# Sixteen Helix Positions, Side Chain by Side ChainTarget, a Knr4/Smi1-like domain-containing protein from Gemmataceae (possibly one domain of it): MELREVLRGDKHQWDGNTPISPVDLADLVVWSPALLPTEYLDLLRLSNGGHASLAGYPSYARIWPARAVIEYNRVYEIQQCVPGFVGFGDDGGEVLIGFDTRHDSPYPIRAVPFTPMEWSSAIDVADDFHEFIGRMLQRG

Starting binder, a minibinder: SREALREALRALEERIERLEVQGTGTKEEVKAAIRAAFEALGDERPEEREASFDRAYAFPGDDPEDQRDFLIRALEAAQRRVERALRQ

Here is the predicted structure of the unmutated complex.
């Protein structure tokens, strides 16, 4: 399924934003401690984050705008608490969603609760970003 | 060091000026300036950042104006990081 069709159509439960600005894209790629997946960057170029209902766990995801990715990883000290975890979203509650960069690309997607924020609390979500975003529910 | 940071800042500023005023500069020259800046900041893993840069750069398409604008924005992002470090 084409990402463009999924994010811009009314067939899926996606609540998006305007495309990422060149400034925010440059800031994100200069900031990132890990290789950012191509499909994740494609999503941001179509919609700078957004919200989606998903099949499986988690059943809901917020994908953060690039500015928030930079800010939240810094403010929550995510790399200090969970080395190699690069947060890009949450479940609408108290669980972070991110890339497990302890592996080579493509990175598995993991969920890590805020409390306790550590690898031993991590939950498997998806084998990669493609699988993760492919769980987006269609509209009835 | 502060001396390395000042040197990196001058290099970043030079690349911005060349792109803005002369319209000259390559992706590789920009990446090299950004790499030098992050080395001065203490970064030991430039390959991942540069790979993400390459992926993002591939998506502006073939328009030279969009490509040049992306390069300038990336240099400015690195510049802000170096300037922040110099103020501490």
């Amino acid at each position: 399924m084409e990402l463009r069709e999924v994010l811009r159509g009314d067939k899926h439960q996606w609540d998006g934003n305007t495309p990422i600005s060149p400034v925010d894209l440059a800031d994100l790629v200069v900031w990132s401690p890990a290789l950012l997946p191509t499909e994740y960057l494609d999503l941001l170029r179509l919609s700078n984050g957004g919200h989606a209902s998903l099949a499986g766990y988690p059943s809901y995801a917020r994908i953060w705008p690039a500015r928030a990715v930079i800010e939240y990883n810094r403010v929550y000290e995510i790399q200090q608490c969970v080395p190699g975890f690069v947060g890009f979203g949450d479940d609408g509650g108290e669980v972070l969603i991110g890339f497990d960069t302890r592996h080579d690309s493509p990175y598995p997607i993991r969920a890590v609760p805020f409390t306790p924020m550590e690898w031993s609390s991590a939950i498997d979500v998806a084998d990669d970003f493609h699988e993760f975003i492919g769980r987006m529910l269609q509209r009835g | 060091s502060r001396e390395a940071l000042r040197e990196a800042l001058r290099a970043l500023e030079e690349r911005i000026e060349r792109l803005e005023v002369q319209g000259t500069g390559t992706k590789e020259e920009v990446k090299a300036a950004i790499r030098a800046a992050f080395e001065a900041l203490g970064d030991e893993r430039p390959e991942e950042r540069e790979a993400s840069f390459d992926r993002a750069y591939a998506f502006p398409g073939d328009d030279p104006e969009d490509q040049r604008d992306f390069l300038i924005r990336a240099l400015e992002a690195a510049q802000r990081r170096v300037e922040r470090a110099l103020r501490q």

All structures here are computed models, and every effect on binding is read from a computed interface score, not from an experiment, so whether any of these designs really binds is unknown.

## 1. D69T/F70Y

Two neighbors on the binder's helix 4 change together: D69 becomes threonine and F70 becomes tyrosine. How does the mutant compare with the starting design, the first parent?

The mutant has a large predicted loss, and the parent stays as it is. In the parent, binder F70 lies against target L25 and A26, while binder D69 only grazes target P22. The model finds no placement of the mutant that can be trusted, so there are no new contacts to compare. One likely factor is polarity: tyrosine brings a hydroxyl to a spot where phenylalanine meets two hydrophobic residues. Because D69T comes along, the loss can't be pinned on either change.

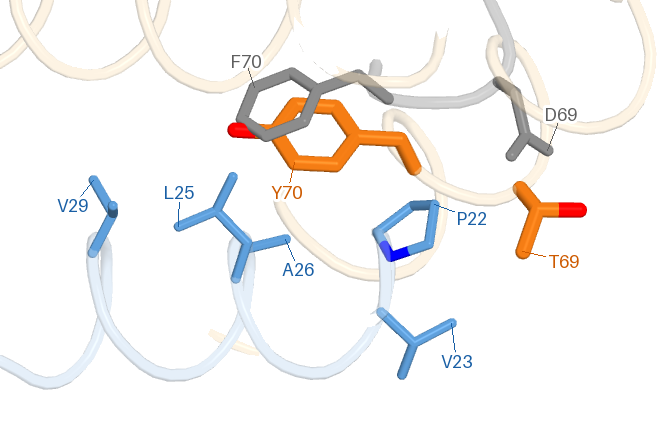
Close-up of D69T/F70Y with target residues P22, V23, L25, A26 and V29; the old side chains are gray, the new ones orange and the target blue. The close-ups each come from a single predicted structure, whose polar contacts are dashed; the description keeps to bonds found in a majority of the models.

## 2. R73A

Binder R73, also on helix 4, sits against target V23. What happens when this long, charged side chain is cut back to alanine?

The predicted effect is positive and large, so R73A is carried forward into the new parent. The listed contact is the same before and after: residue 73 touches target V23 in both models. The contacts therefore don't account for the size of the gain. A plausible inference is that a small, uncharged side chain suits a hydrophobic valine better than an arginine does.

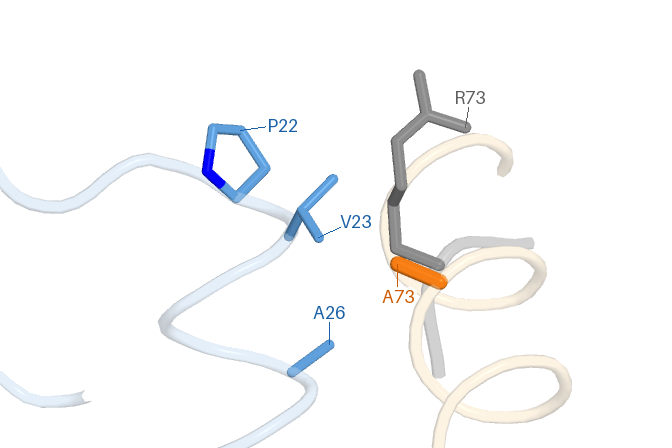
Close-up of R73A with target residues P22, V23 and A26.

## 3. S52L/R81K

Now the parent carries A73. On helix 3, binder S52 becomes leucine; on helix 4, binder R81 becomes lysine. Does the pair help or hurt?

The mutant is predicted to bind more tightly, and both changes are kept. In the parent, S52 touches target V29 and L36, and its side chain hydrogen-bonds to the backbone of L36. L52 gives up that bond but rests on V29, L35 and L36. K81 now lies against target V30, where R81 has no steady contact. Elsewhere, binder F59 gains target L41 and binder E48 loses its packing on L35. The larger hydrophobic surface of leucine probably suits this greasy patch, though the two changes aren't separated.

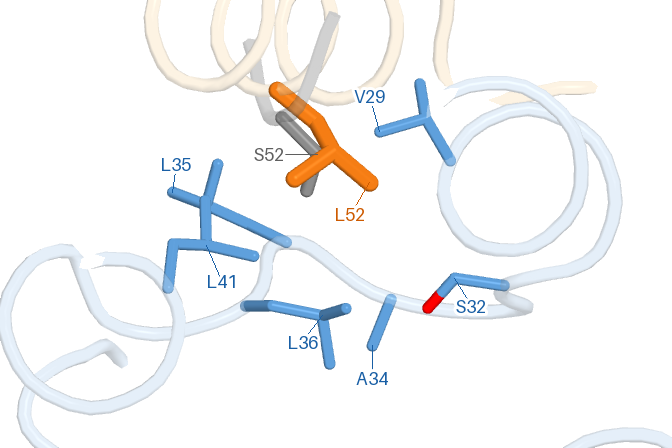
Close-up of S52L with target residues V29, S32, A34, L35, L36 and L41.

## 4. K81Y/R84M

The parent's K81 rests on target V30, and its R84, one turn further along helix 4, has no steady partner on the target. What if they become tyrosine and methionine?

A large predicted loss follows, and the parent is unchanged. The mutant's position on the target can't be modelled with confidence, so its contacts are unknown. Both changes remove a positive charge and add a bulkier or more hydrophobic group, which may disfavor the parent's arrangement. That is only an inference, and nothing here shows which change matters more.

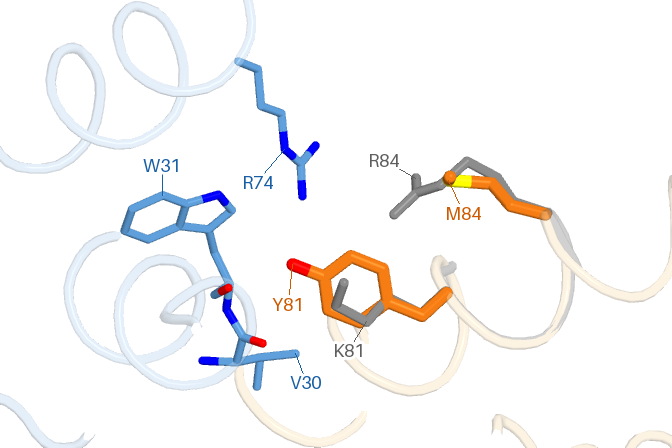
Close-up of K81Y/R84M, with the mutant laid onto the earlier design's pose, and target residues V30, W31 and R74.

## 5. R49E/A74Y

Binder R49 on helix 3 reaches the target's backbone at V30 with a side-chain hydrogen bond. Binder A74 on helix 4 makes only slight contact with target A26 and V30. How does the parent fare with glutamate at 49 and tyrosine at 74?

This mutant is predicted to bind much more weakly, so neither change is kept. Again the model gives no dependable pose, and what replaces the old contacts can't be read. R49E reverses a charge while A74Y puts a large ring in place of a methyl group; either could plausibly upset the interface, and the trial doesn't tell them apart.

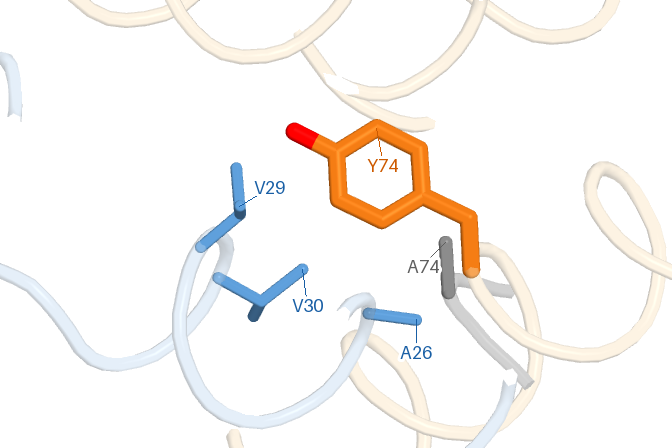
Close-up of A74Y with target residues A26, V29 and V30.

## 6. E48S

Binder E48, on helix 3, has a faint contact with target L35. Does it matter if this charged residue becomes a small serine?

The change is predicted to be harmless: the mutant scores about level with the parent, which is kept. S48 touches L35 as lightly as E48 does. The one listed difference is elsewhere, where binder F59 no longer packs against target L41. A residue with so little contact probably has little to lose, whether charged or not.

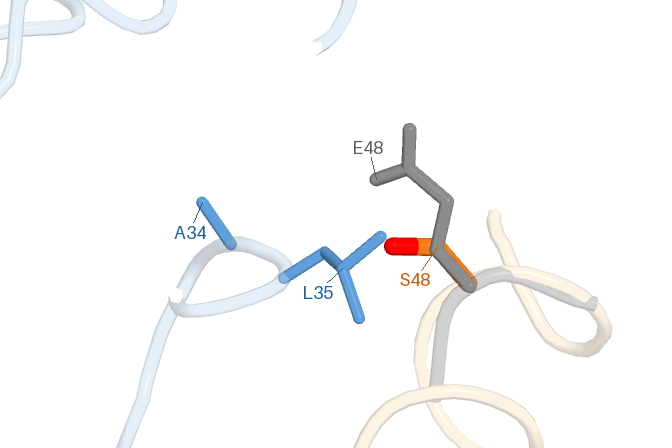
Close-up of E48S with target residues A34 and L35.

## 7. A74D/R80N

Two helix 4 positions change at once. A74 sits lightly near target A26 and V30, and R80 forms a salt bridge with target D27. What do aspartate at 74 and asparagine at 80 do?

The predicted effect is negative and large, and the parent stands. No reliable pose emerges for the mutant. Asparagine is neutral, so it can't keep the salt bridge with D27, and this probably contributes. Yet A74D also places a negative charge beside hydrophobic residues, so the blame remains shared.

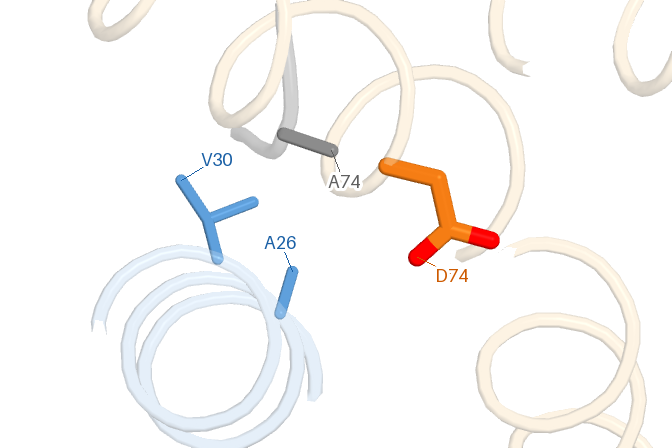
Close-up of A74D with target residues A26 and V30.

## 8. R80F

Here binder R80 changes alone, from arginine to phenylalanine. Can an aromatic ring stand in for the charge facing target D27?

The mutant has a plain predicted loss, and R80 stays in the parent. F80 makes no steady contact with the target, and the salt bridge to D27 is gone. Binder R49 also loses its hydrogen bond to the backbone of V30. With no second change to confuse matters, the likely reason is simple: phenylalanine has no positive charge to offer an aspartate.

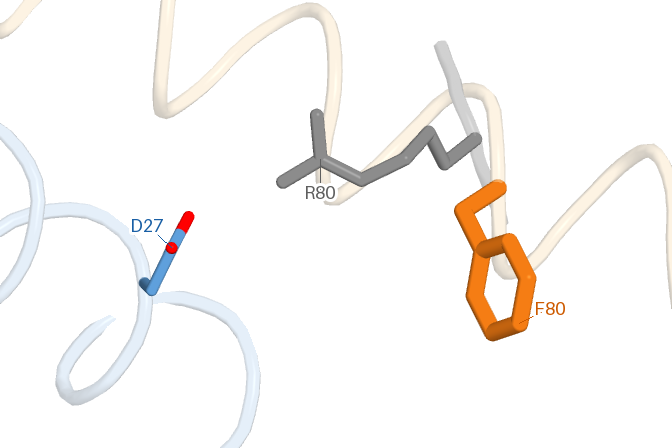
Close-up of R80F with target residue D27.

## 9. A77L

Binder A77 lies on helix 4 against target V30. Leucine is hydrophobic too, but larger. Is more of the same chemistry better here?

The single change brings a large predicted loss, and alanine is retained. The model can't place the mutant confidently, so the new contacts are unknown. Since both residues are hydrophobic, size is the natural suspect: the space beside V30 may be too tight for leucine's extra bulk.

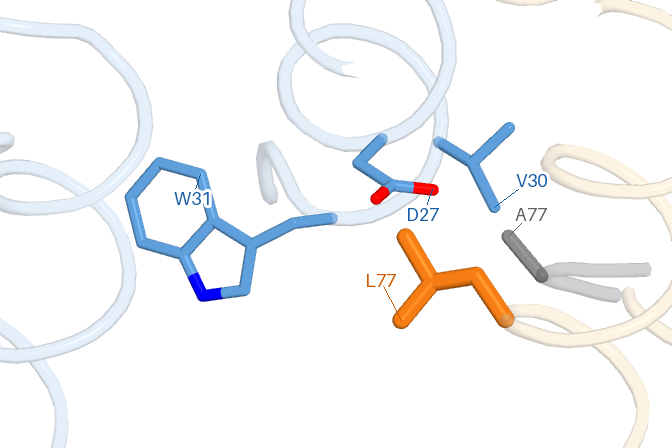
Close-up of A77L with target residues D27, V30 and W31.

## 10. A73I/A78Q

Position 73 is revisited, with isoleucine replacing the parent's alanine, while A78, which just brushes target V30, becomes glutamine. Both are on helix 4. What does the added bulk do?

It goes with a large predicted loss, and the parent is unchanged. I73 actually touches more of the target, reaching P22 as well as V23, and Q78 still only brushes V30. Binder F53 gains V30, A77 gains A26, and R49 gains a hydrogen bond to the backbone of S32. Against that, L52 loses L36, A56 loses L25 and F59 loses L41. Perhaps the larger side chains shift the helices away from better packing, but the pair leaves the cause unresolved.

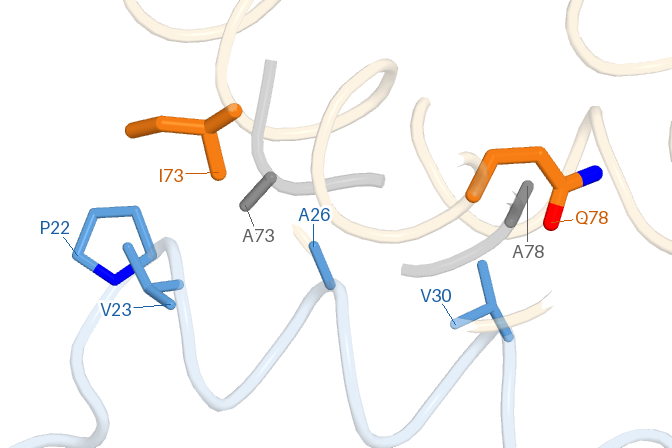
Close-up of A73I/A78Q with target residues P22, V23, A26 and V30.

## 11. R84H

Binder R84, on helix 4, has no steady contact with the target. What does histidine do in its place?

The predicted effect is neutral, and the parent is kept. Even so, the picture changes: the mutant is modelled in a different pose, with H84 against target P33 and A34 and hydrogen-bonded to T101. These contacts can't be credited as simple additions to the parent's interface, because the whole arrangement differs. They don't explain the level result either.

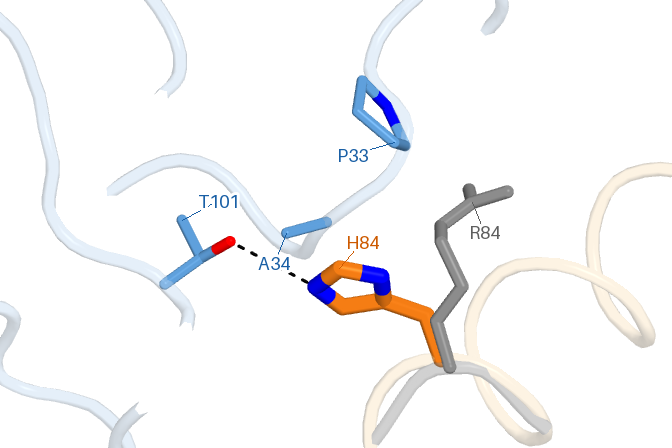
Close-up of R84H, with the old binder laid onto the new pose, and target residues P33, A34 and T101.

## 12. L52A/K81R

Both positions from the S52L/R81K mutant change again: binder L52 shrinks to alanine, and binder K81 returns to arginine. How much does the parent depend on them?

Quite a lot, it seems: the predicted loss is large, and L52 and K81 remain. L52 lies against target V29, L35 and L36, whereas A52 only grazes V29 and L35. K81 packs on V30, whereas R81 makes slight contact with V30 and W31. Alanine's smaller hydrophobic surface is a likely contributor, although the arginine changes at the same time.

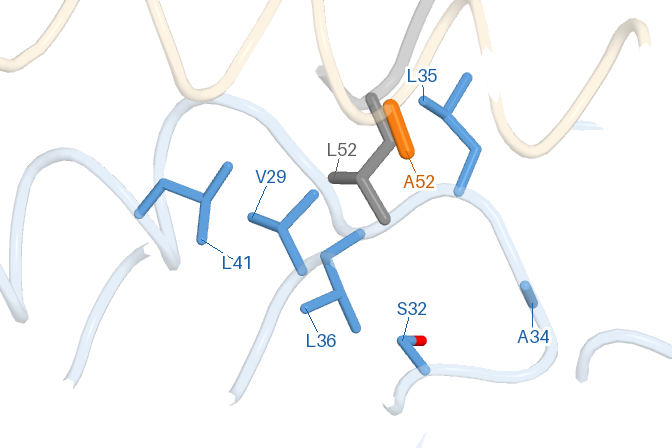
Close-up of L52A with target residues V29, S32, A34, L35, L36 and L41.

## 13. F38V/F59Y

Two aromatic positions are tested together. Binder F38, on helix 2, packs on target V30. Binder F59, on helix 3, meets target L25, L41, D42 and R45, and its backbone hydrogen-bonds to R45. What follows from valine at 38 and tyrosine at 59?

The mutant is predicted to bind more weakly, so both phenylalanines stay. V38 has no steady target contact, and Y59 keeps D42 and R45 but loses L25 and L41. New hydrogen bonds from binder R49 to the backbone of S32, and from K81 to that of V30, don't offset this. Lost hydrophobic contact is the probable reason, with the share of each change unknown.

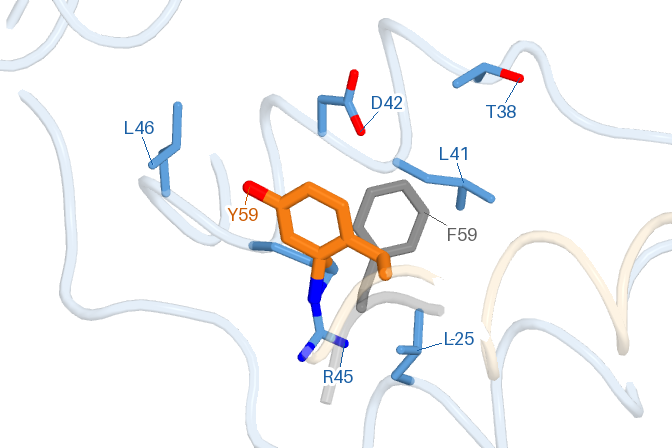
Close-up of F59Y with target residues L25, T38, L41, D42, R45 and L46.

## 14. R49K/P60L

On helix 3, binder R49 becomes lysine, keeping its positive charge, and binder P60, which only skims target R45, becomes leucine. Where does this leave the parent?

With a predicted gain, and a new parent carrying both changes. K49's side chain hydrogen-bonds to the backbone of V29, V30 and S32, where R49 reaches only V30. L60 now packs on target P22, and binder F59 adds contact with T38. The extra polar contacts at 49 and the extra hydrophobic one at 60 may both help, but the trial doesn't divide the credit.

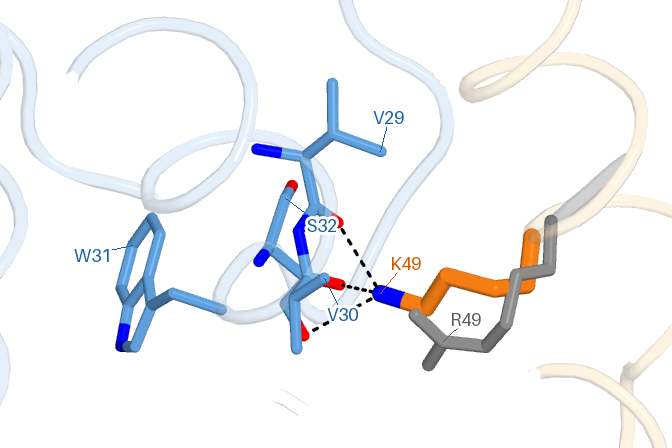
Close-up of R49K with target residues V29, V30, W31 and S32.

## 15. F59L

In the current parent, binder F59 packs on target T38, L41, D42 and R45. Is an aromatic ring needed there, or will leucine do?

Leucine is predicted to be harmless, neither helping nor hurting noticeably, and the parent keeps F59. L59 still touches L41 and R45, and its backbone hydrogen-bonds to R45. Binder D66 gains a salt bridge with R45, while binder R55 loses its packing on T38 and L41. A hydrophobic side chain seems to be enough here, with gains and losses roughly balancing.

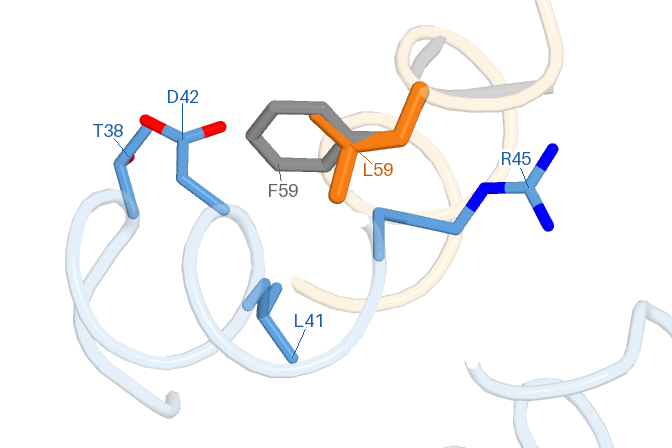
Close-up of F59L with target residues T38, L41, D42 and R45.

## 16. I34L/F38Y

Both changes are on helix 2. Binder I34 has no steady contact with the target, and F38 packs on target V30. What do leucine at 34 and tyrosine at 38 do?

The predicted score hardly moves, and the parent is retained. L34 still makes no steady contact. Y38 touches V29 and V30 only lightly, and K81 trades its packing on V30 for a hydrogen bond to that residue's backbone. Tyrosine keeps the aromatic ring, which may be why the weaker contact is tolerated.

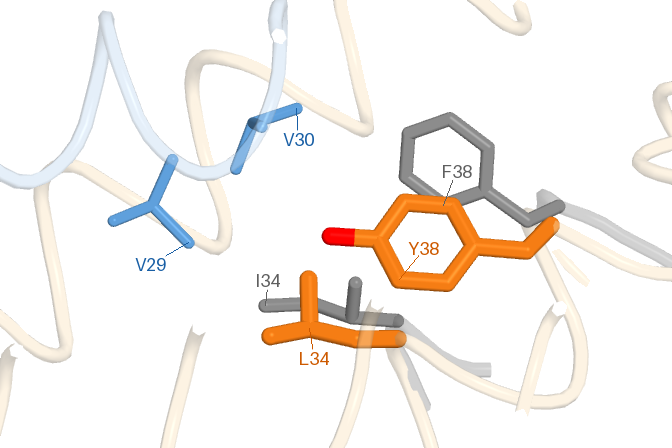
Close-up of I34L/F38Y with target residues V29 and V30.

## The best design and what the target wants

The best design overall is the R49K/P60L mutant, which also carries R73A, S52L and R81K. Its predicted gain over the starting design is large, and its modelled interface is confident.

Best design: SREALREALRALEERIERLEVQGTGTKEEVKAAIRAAFEALGDERPEEKEALFDRAYAFLGDDPEDQRDFLIAALEAAQRKVERALRQ

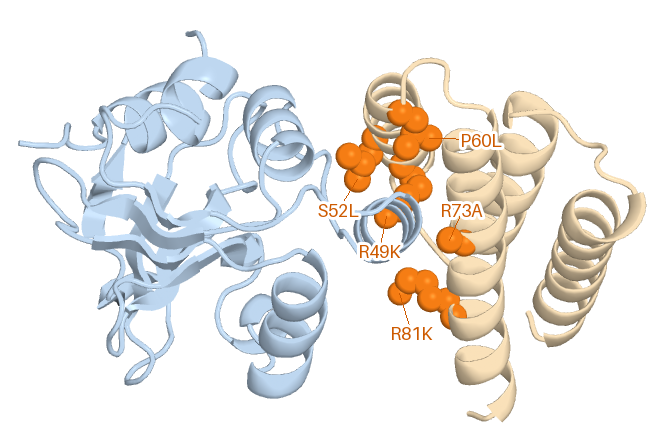
The whole final complex, with the target pale blue, the binder pale orange and the side chains that differ from the start shown as orange spheres.

The predictions favor a binder that sets helices 3 and 4 against the target's hydrophobic stretch from P22 to L41, with a few well-placed charges.

On helix 3, they favor leucine at 52, against V29, L35 and L36; serine and alanine there do worse, though always alongside a change at 81. Position 59 wants a hydrophobic side chain, and phenylalanine and leucine score alike. Tyrosine appears there only in a weaker double mutant. Position 49 seems to want a positive charge near the backbone of V29, V30 and S32, with lysine in the best design. Leucine at 60 comes with that lysine, so its own value is unproven.

On helix 4, small residues are favored. Alanine at 77 has the clearest support, since leucine alone is predicted to be very harmful. Alanine at 73 clearly beats arginine, while isoleucine fails only in company with A78Q. Alanine at 74 is the safer choice, as both replacements fall in poor double mutants. Arginine at 80 pairs with D27, and losing it alone is costly. Phenylalanine at 70 and lysine at 81 are sensible to keep, but their evidence comes from paired changes.

Some positions are forgiving: 48 accepts serine, and 84 accepts histidine, though in a different pose. At 38, tyrosine is tolerated, while valine is seen only in a weaker pair.

What to avoid, then, is bulk where helix 4 lies close to V23, A26 and V30, and the loss of the positive charge facing D27. More contacts alone are no guarantee: isoleucine at 73 touches more of the target, yet its mutant is predicted to bind far more weakly.